The target is a 2'-5' RNA ligase family protein from a Bacillota bacterium.

Target sequence: MRGVESVPYAIELYLDAEASAKIEKIHSTLRNNGIHIDEGTSPHVSLCIYQDLPLDEFEGALRRFAGELRPIDVTFPRVDAFRTAQPVIFLAPEAGTQLLDVHERFHNRFRTYRERVWQYYRPGVWIPHCTLCMDLSQEMFKKATELLKDLVLPIQARFESIGILEFHPTKQLSVFDLGEI

Starting binder sequence: MTTDELFEEEKEETIADLRRIFASLGKDYDEEDFKDGREAYDYLEAQPLSDEDRATVAYMRAAFS

Predicted complex (target, then binder):
Amino acid sequence: MRGVESVPYAIELYLDAEASAKIEKIHSTLRNNGIHIDEGTSPHVSLCIYQDLPLDEFEGALRRFAGELRPIDVTFPRVDAFRTAQPVIFLAPEAGTQLLDVHERFHNRFRTYRERVWQYYRPGVWIPHCTLCMDLSQEMFKKATELLKDLVLPIQARFESIGILEFHPTKQLSVFDLGEI
Amino acid sequence: MTTDELFEEEKEETIADLRRIFASLGKDYDEEDFKDGREAYDYLEAQPLSDEDRATVAYMRAAFS
Repeated sequence: MRGVESVPYAIELYLDAEASAKIEKIHSTLRNNGIHIDEGTSPHVSLCIYQDLPLDEFEGALRRFAGELRPIDVTFPRVDAFRTAQPVIFLAPEAGTQLLDVHERFHNRFRTYRERVWQYYRPGVWIPHCTLCMDLSQEMFKKATELLKDLVLPIQARFESIGILEFHPTKQLSVFDLGEI
Repeated sequence: MTTDELFEEEKEETIADLRRIFASLGKDYDEEDFKDGREAYDYLEAQPLSDEDRATVAYMRAAFS
């Protein structure tokens, strides 16, 4: 879709405060060593990135979706990497059926927007991840890998809310607690 | 599709998008001209891009966030 003022939106599951604090300390270590982190957002796993959205209608539907869920226990047992054009290092969640089921339920509930979905977040392609650092040069990648070698794992966590992040500049929009009716 | 195949597809698509966008500015894309991907995206965002190309840069910057 060609839109003059279109901006991307991410739909993100956010972690409990204790896990978030642990991951934010990791982010601070990386940032202090000159490594690009994901600025302007809290630790999360994105279910989807959209090209654009009719926000008012979408927010109401997302609130209802959030109310149908319950908080989701998750473990981050390891660090992994996307060796993509712009490399990413991330915490890999343990892929129990709960997270994959929520992703499928999300995309089914919001299937009217399926043509707006960035392709790597679609069912069957999606690799769940909690980004630690991104847009890495080869030197940054080696440095980050060495810094993260002694990271204390696993990290036990719980998804407690879902929200919308707007890109450029990054701006936190609505956040809905899971399980609130 | 394997993870390696997914990464190779993403690289090809991203490099193709970058080459197309730089070509619209009369330039060749060379990744060695930039320290890292964030520098390349910062450069492009400062350029007179079409709305479509500006959106493509925004997606590449947001990818895997």

Every structure and binding outcome here is a computed estimate, and none has been measured.

## Variant 1: Y41I and S65G

Against the target, the binder with Y41I and S65G is predicted to perform far worse than the starting design, the current lead. Binder Y41, in helix 2, rests on target Q86, while the terminal S65 hydrogen-bonds to target D38 and touches F167. The substitutions remove an aromatic ring and a hydroxyl-bearing side chain, but the variant cannot be placed reliably, so their effects stay unresolved.

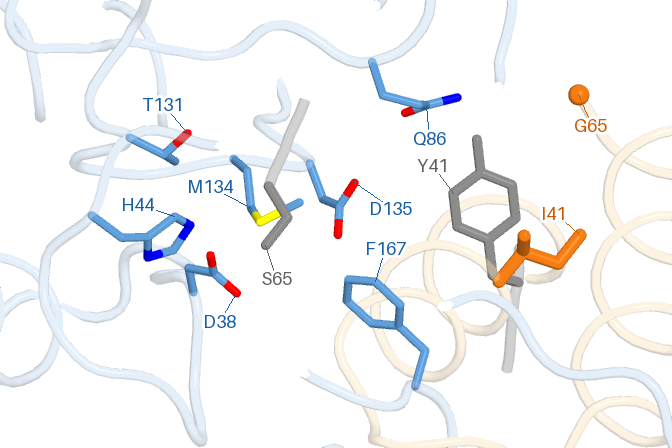
S65G and Y41I overlaid on the earlier pose near target D38, Q86 and F167, with old side chains gray, new ones orange and target residues blue. In every panel, a dashed line is a polar contact in that particular model; the text counts only contacts that most of the models share.

## Variant 2: F7I and D51H

The prediction for F7I with D51H is that the variant binds far worse. In the lead, binder F7 in helix 1 lies against target F82, R83 and T84, and D51 in helix 3 meets target V4. No dependable binding position emerges to show which substitution is responsible.

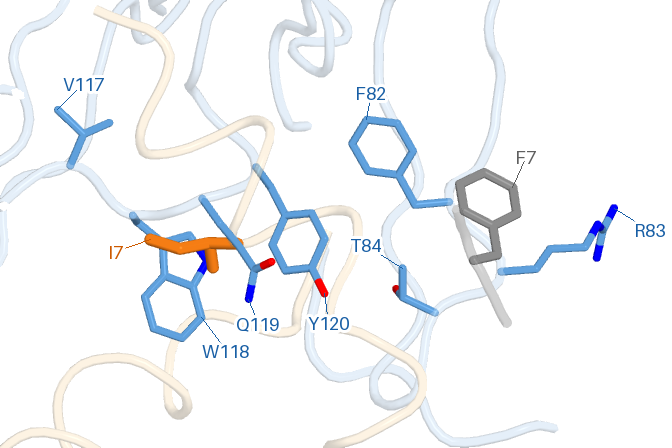
F7I overlaid on the earlier pose beside target F82, R83 and T84.

## Variant 3: Y41L and A63I

As for Y41L and A63I, the binder ends up with far worse predicted binding. Y41 gives up the ring that meets target Q86, and A63, which only grazes target W118 and M134, gains bulk. The pose is again uncertain. Both aliphatic replacements of Y41 fare badly, though each has a companion substitution.

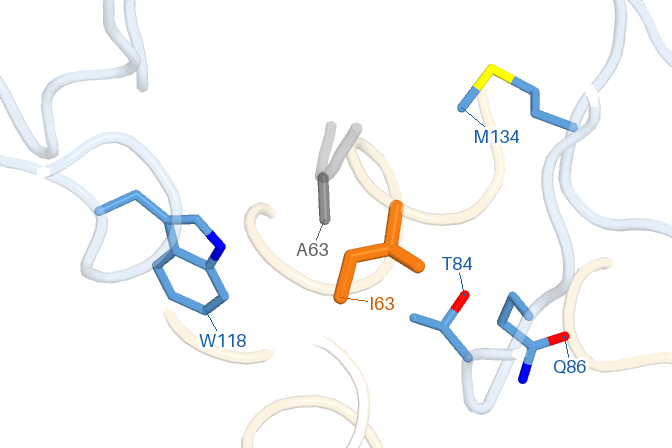
A63I overlaid on the earlier pose near target W118 and M134.

## Variant 4: E10D and S65R

The E10D and S65R variant is predicted to perform far worse than the current lead. The shorter D10, in helix 1, stays against target T84 and Y120 but trades the hydrogen bond to the A85 backbone for one to Y120. Binder R65 forms a salt bridge with target D38 and backbone hydrogen bonds to S46, Y121 and H129. These additions evidently do not rescue the pair.

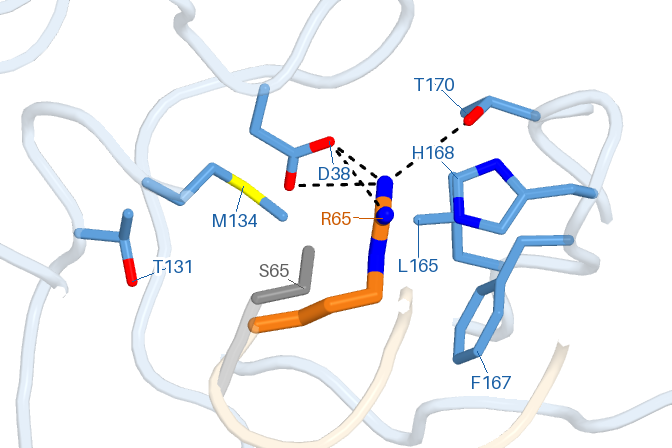
S65R beside target D38, M134 and F167.

## Variant 5: E9R and E52P

With E9R and E52P, the forecast is far worse binding. Binder E9 only brushes target Y120, and E52 has no consistent partner, so the old contacts explain little and the new pose is unreliable. Proline could disturb helix 3, or the charge reversal could be unfavorable.

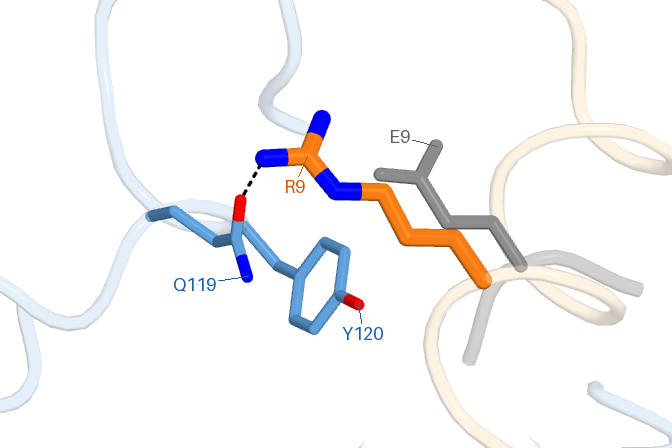
E9R near target Q119 and Y120.

## Variant 6: S65R

As for S65R alone, the binder is predicted to bind about as well as before, and the lead stands. R65 again forms the salt bridge with target D38 and the backbone bonds, while binder D36 loses target H36, so gains and losses may cancel. This points to E10D, alone or in combination, as the liability in variant 4.

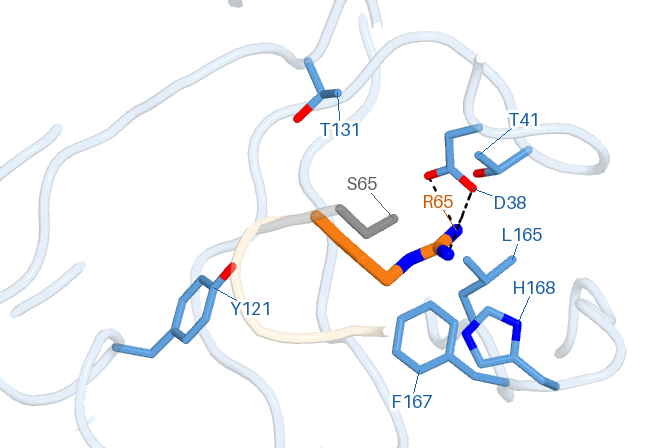
S65R among target D38, Y121 and F167.

## Variant 7: G37Y and D51V

The G37Y and D51V variant performs far worse than the current lead in the prediction. Binder G37, in helix 2, hydrogen-bonds through its backbone to target Q86, whereas Y37 leans on A85 without that bond. Position 51 moves from target V4 to S6. A large ring may prevent the close approach glycine allows, though neither substitution is isolated.

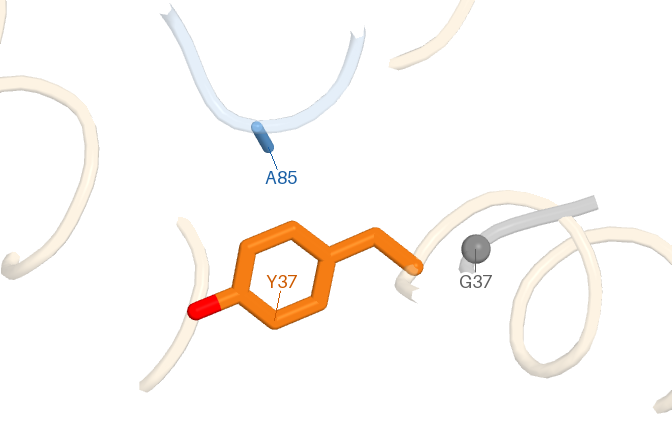
G37Y beside target A85, with the old binder overlaid on the new pose.

## Variant 8: E10Y

For E10Y, the prediction is worse binding. The tyrosine keeps target T84 and Y120 and adds W118, but loses the hydrogen bond to the A85 backbone, as aspartate did. Glutamate's reach and acceptor oxygens seem to matter more here than extra aromatic surface.

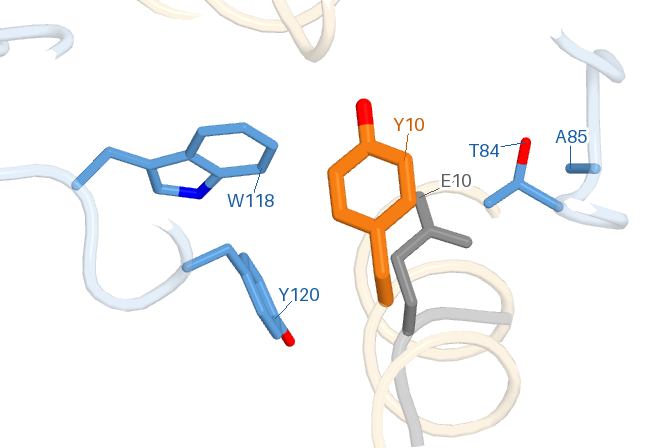
E10Y among target T84, A85, W118 and Y120.

## Variant 9: T3V and R38H

As for T3V and R38H, the binder ends up with better predicted binding, and both carry forward in a new lead. Binder T3 has no regular partner, but V3 meets target I127, a natural hydrophobic pairing. In helix 2, binder H38 gives up arginine's salt bridge to target D135, hydrogen-bonds to target H36 and pairs backbone to backbone with D135. Either substitution could account for the gain.

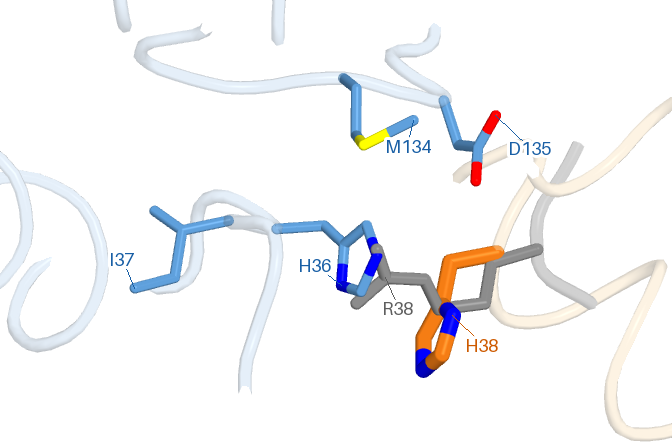
R38H beside target H36, I37 and D135.

## Variant 10: F7Q

Against the target, the F7Q variant is predicted to outperform the current lead, and replaces it. Binder F7 lies against target F82 and T84; Q7 leaves F82, keeps T84 and hydrogen-bonds to the R83 backbone. An amide plausibly suits this loop backbone better than a nonpolar side chain. Binder M1 also settles against target Y120 and V125, with a backbone bond to G124.

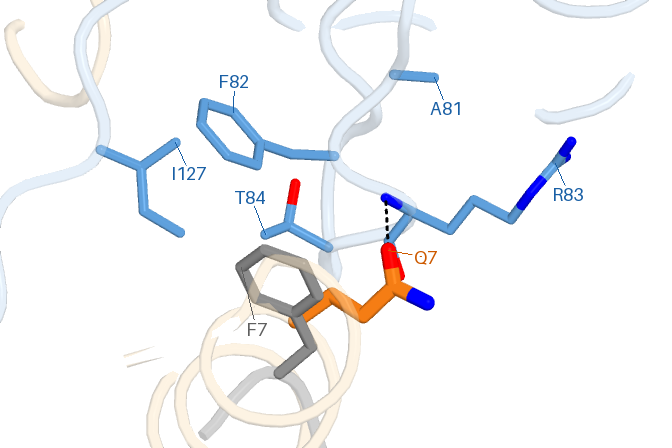
F7Q beside target F82, R83 and T84.

## Variant 11: S65R

On this lead, S65R is predicted to bind worse. S65 already hydrogen-bonds to target D38 and S46 and touches M134 and F167. Arginine keeps those partners, forms the D38 salt bridge and adds I49, Y121 and T170. The contacts do not explain the decline, but a substitution that is neutral in one background can evidently cost in another.

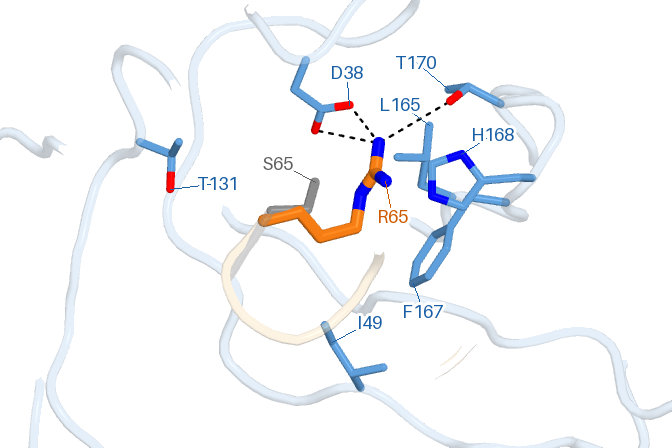
S65R among target D38, I49, F167 and T170.

## Variant 12: L6F and S65D

As for L6F and S65D, the binder ends up binding worse in the prediction. Binder L6, in helix 1, sits against target F82, Y120 and I127; phenylalanine exchanges I127 for T84, and binder M1 loses G124 and V125. D65 places a negative charge near target E12 and D38. Repulsion is plausible, as is poorer fit at position 6.

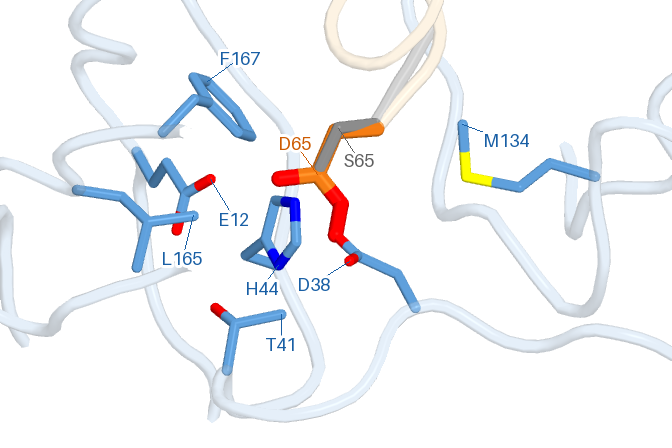
S65D near target E12, D38 and H44.

## Variant 13: A58Q

The A58Q variant is predicted to perform on par with the current lead and is not retained. In helix 3, Q58 keeps alanine's contact with target P8 and adds a hydrogen bond to the F167 backbone. Binder F64 loses target W118 and S65 loses S46, which may offset that gain.

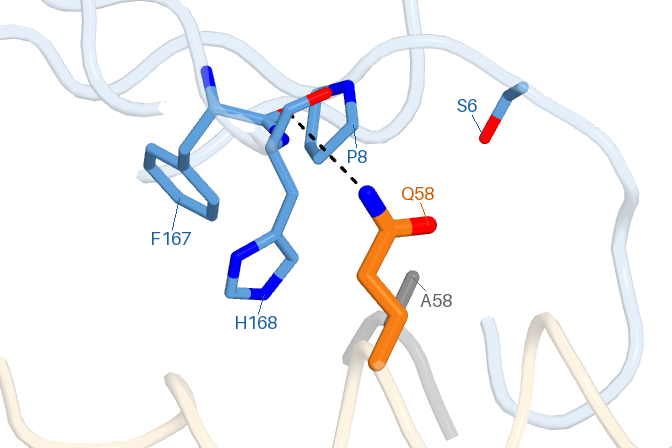
A58Q near target P8 and F167.

## Variant 14: L6K and A58L

The prediction for L6K with A58L is far worse binding, with no trustworthy pose. Lysine brings a charge to the position facing target F82, Y120 and I127, and leucine adds bulk beside target P8. Since position 58 tolerates glutamine, charge in the hydrophobic patch is the likelier problem, though this is untested alone.

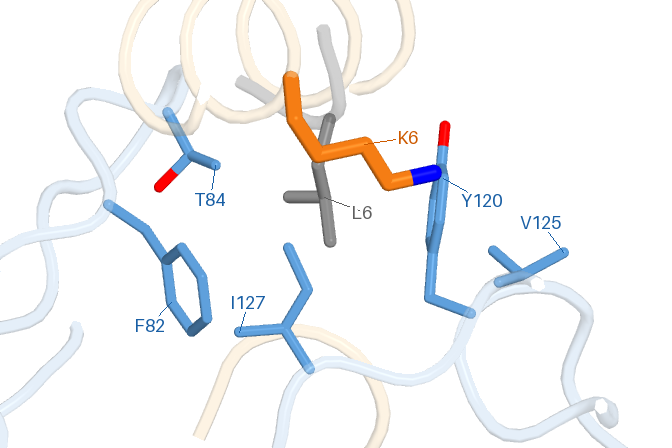
L6K overlaid on the earlier pose among target F82, Y120 and I127.

## Variant 15: A55Q and A62F

As for A55Q and A62F, both in helix 3, the binder is predicted to bind better, and the pair enters the lead. Position 55 goes from no stable contact to skimming target S6. Binder A62 touches target P8 and F167, whereas F62 spans W118, M134, F167 and H168. Filling this largely aromatic pocket is an appealing explanation, but no variant separates the substitutions.

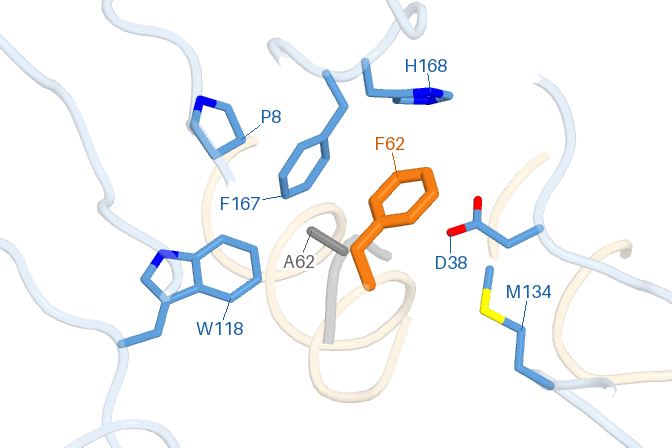
A62F among target W118, M134, F167 and H168.

## Variant 16: E10R

Against the target, E10R is predicted to perform worse than the current lead. Arginine keeps target Y120 and hydrogen-bonds to the V125 backbone, but leaves T84 and A85. Every replacement of binder E10 loses the A85 backbone bond, which suggests that bond is an anchor.

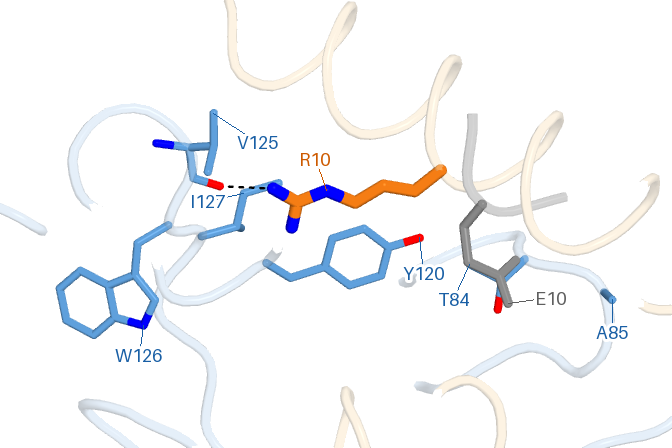
E10R near target T84, A85, Y120 and V125.

## Variant 17: L6M and E45K

With L6M and E45K, the forecast is far worse binding. Binder M6 retains leucine's partners and adds target T84. In helix 2, E45 hydrogen-bonds to target H168, while K45 finds no lasting partner. That loss is the more visible cost, although methionine's flexibility could contribute.

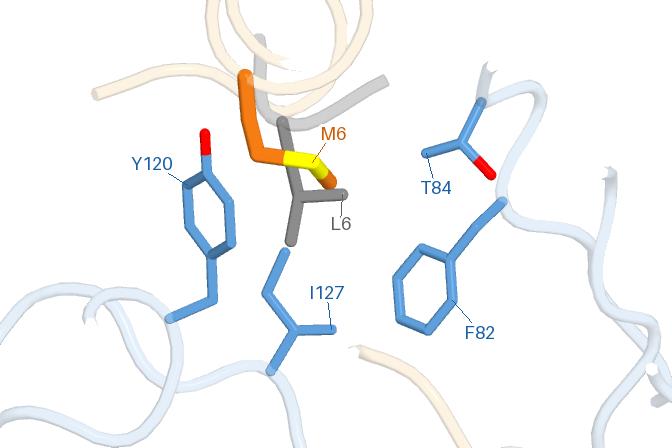
L6M among target F82, T84, Y120 and I127.

## Variant 18: Y59F and F64V

As for Y59F and F64V, the binder ends up with far worse predicted binding. Binder position 59 stays against target W118 without its hydroxyl. In the terminal loop, F64 nestles among target F82, T84, V88, Y120 and H129; valine reaches only F82 and V88, keeping the backbone bond to H129 but losing that to T131. An underfilled pocket seems likely, though Y59F may share the cost.

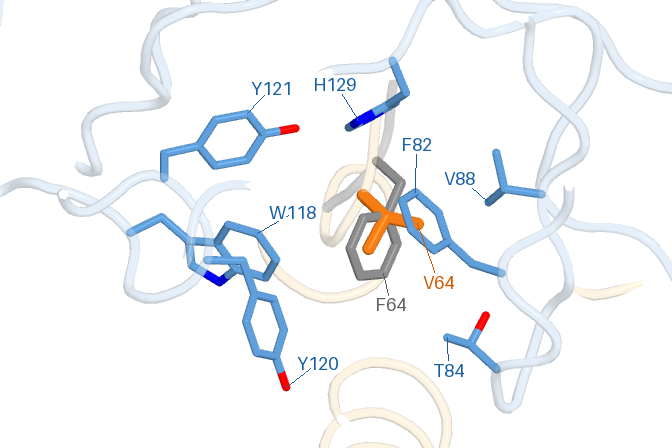
F64V among target F82, V88, Y120 and H129.

## The resulting design

The best design overall is variant 15, carrying T3V, F7Q, R38H, A55Q and A62F. It is predicted to bind far better than the start, with a confidently modelled interface.

Final binder sequence: MTVDELQEEEKEETIADLRRIFASLGKDYDEEDFKDGHEAYDYLEAQPLSDEDRQTVAYMRFAFS

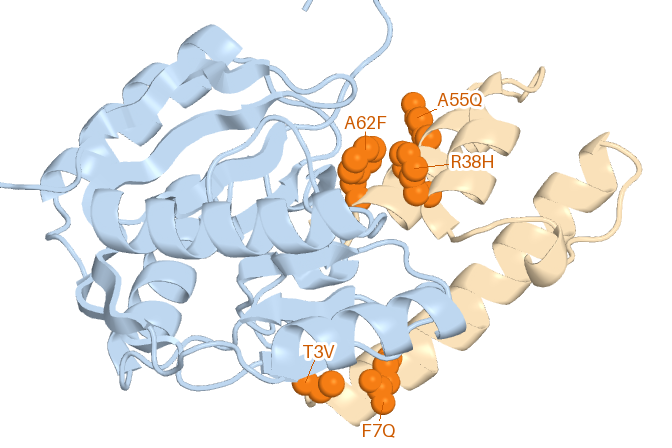
The whole final complex, with the target pale blue, the binder pale orange and side chains that differ from the start as orange spheres.

## What this target wants

The predictions favor a helix 1 with aliphatic side chains at positions 3 and 6 against target F82 and I127, and polar ones facing the target's loop backbone: glutamine at 7 for R83 and glutamate at 10 for A85. Positions 7 and 10 have the clearest evidence, since each is varied alone.

At the binder's other end, they favor phenylalanine at 62 against target W118, M134, F167 and H168, and at 64 beside target F82, V88 and Y120, with the backbone free to bond to H129 and T131. In helix 2, the favored set is G37 and H38 along target D135, Y41 against target Q86, and E45 bonded to target H168. These preferences rest on paired substitutions and are less certain.

The predictions argue against replacing E10 and, more tentatively, against charge at 6, bulk at 37, lysine at 45, proline in helix 3 or a small side chain at 64. Serine suffices at 65, where aspartate faces target acids and arginine brings no predicted gain despite its salt bridge.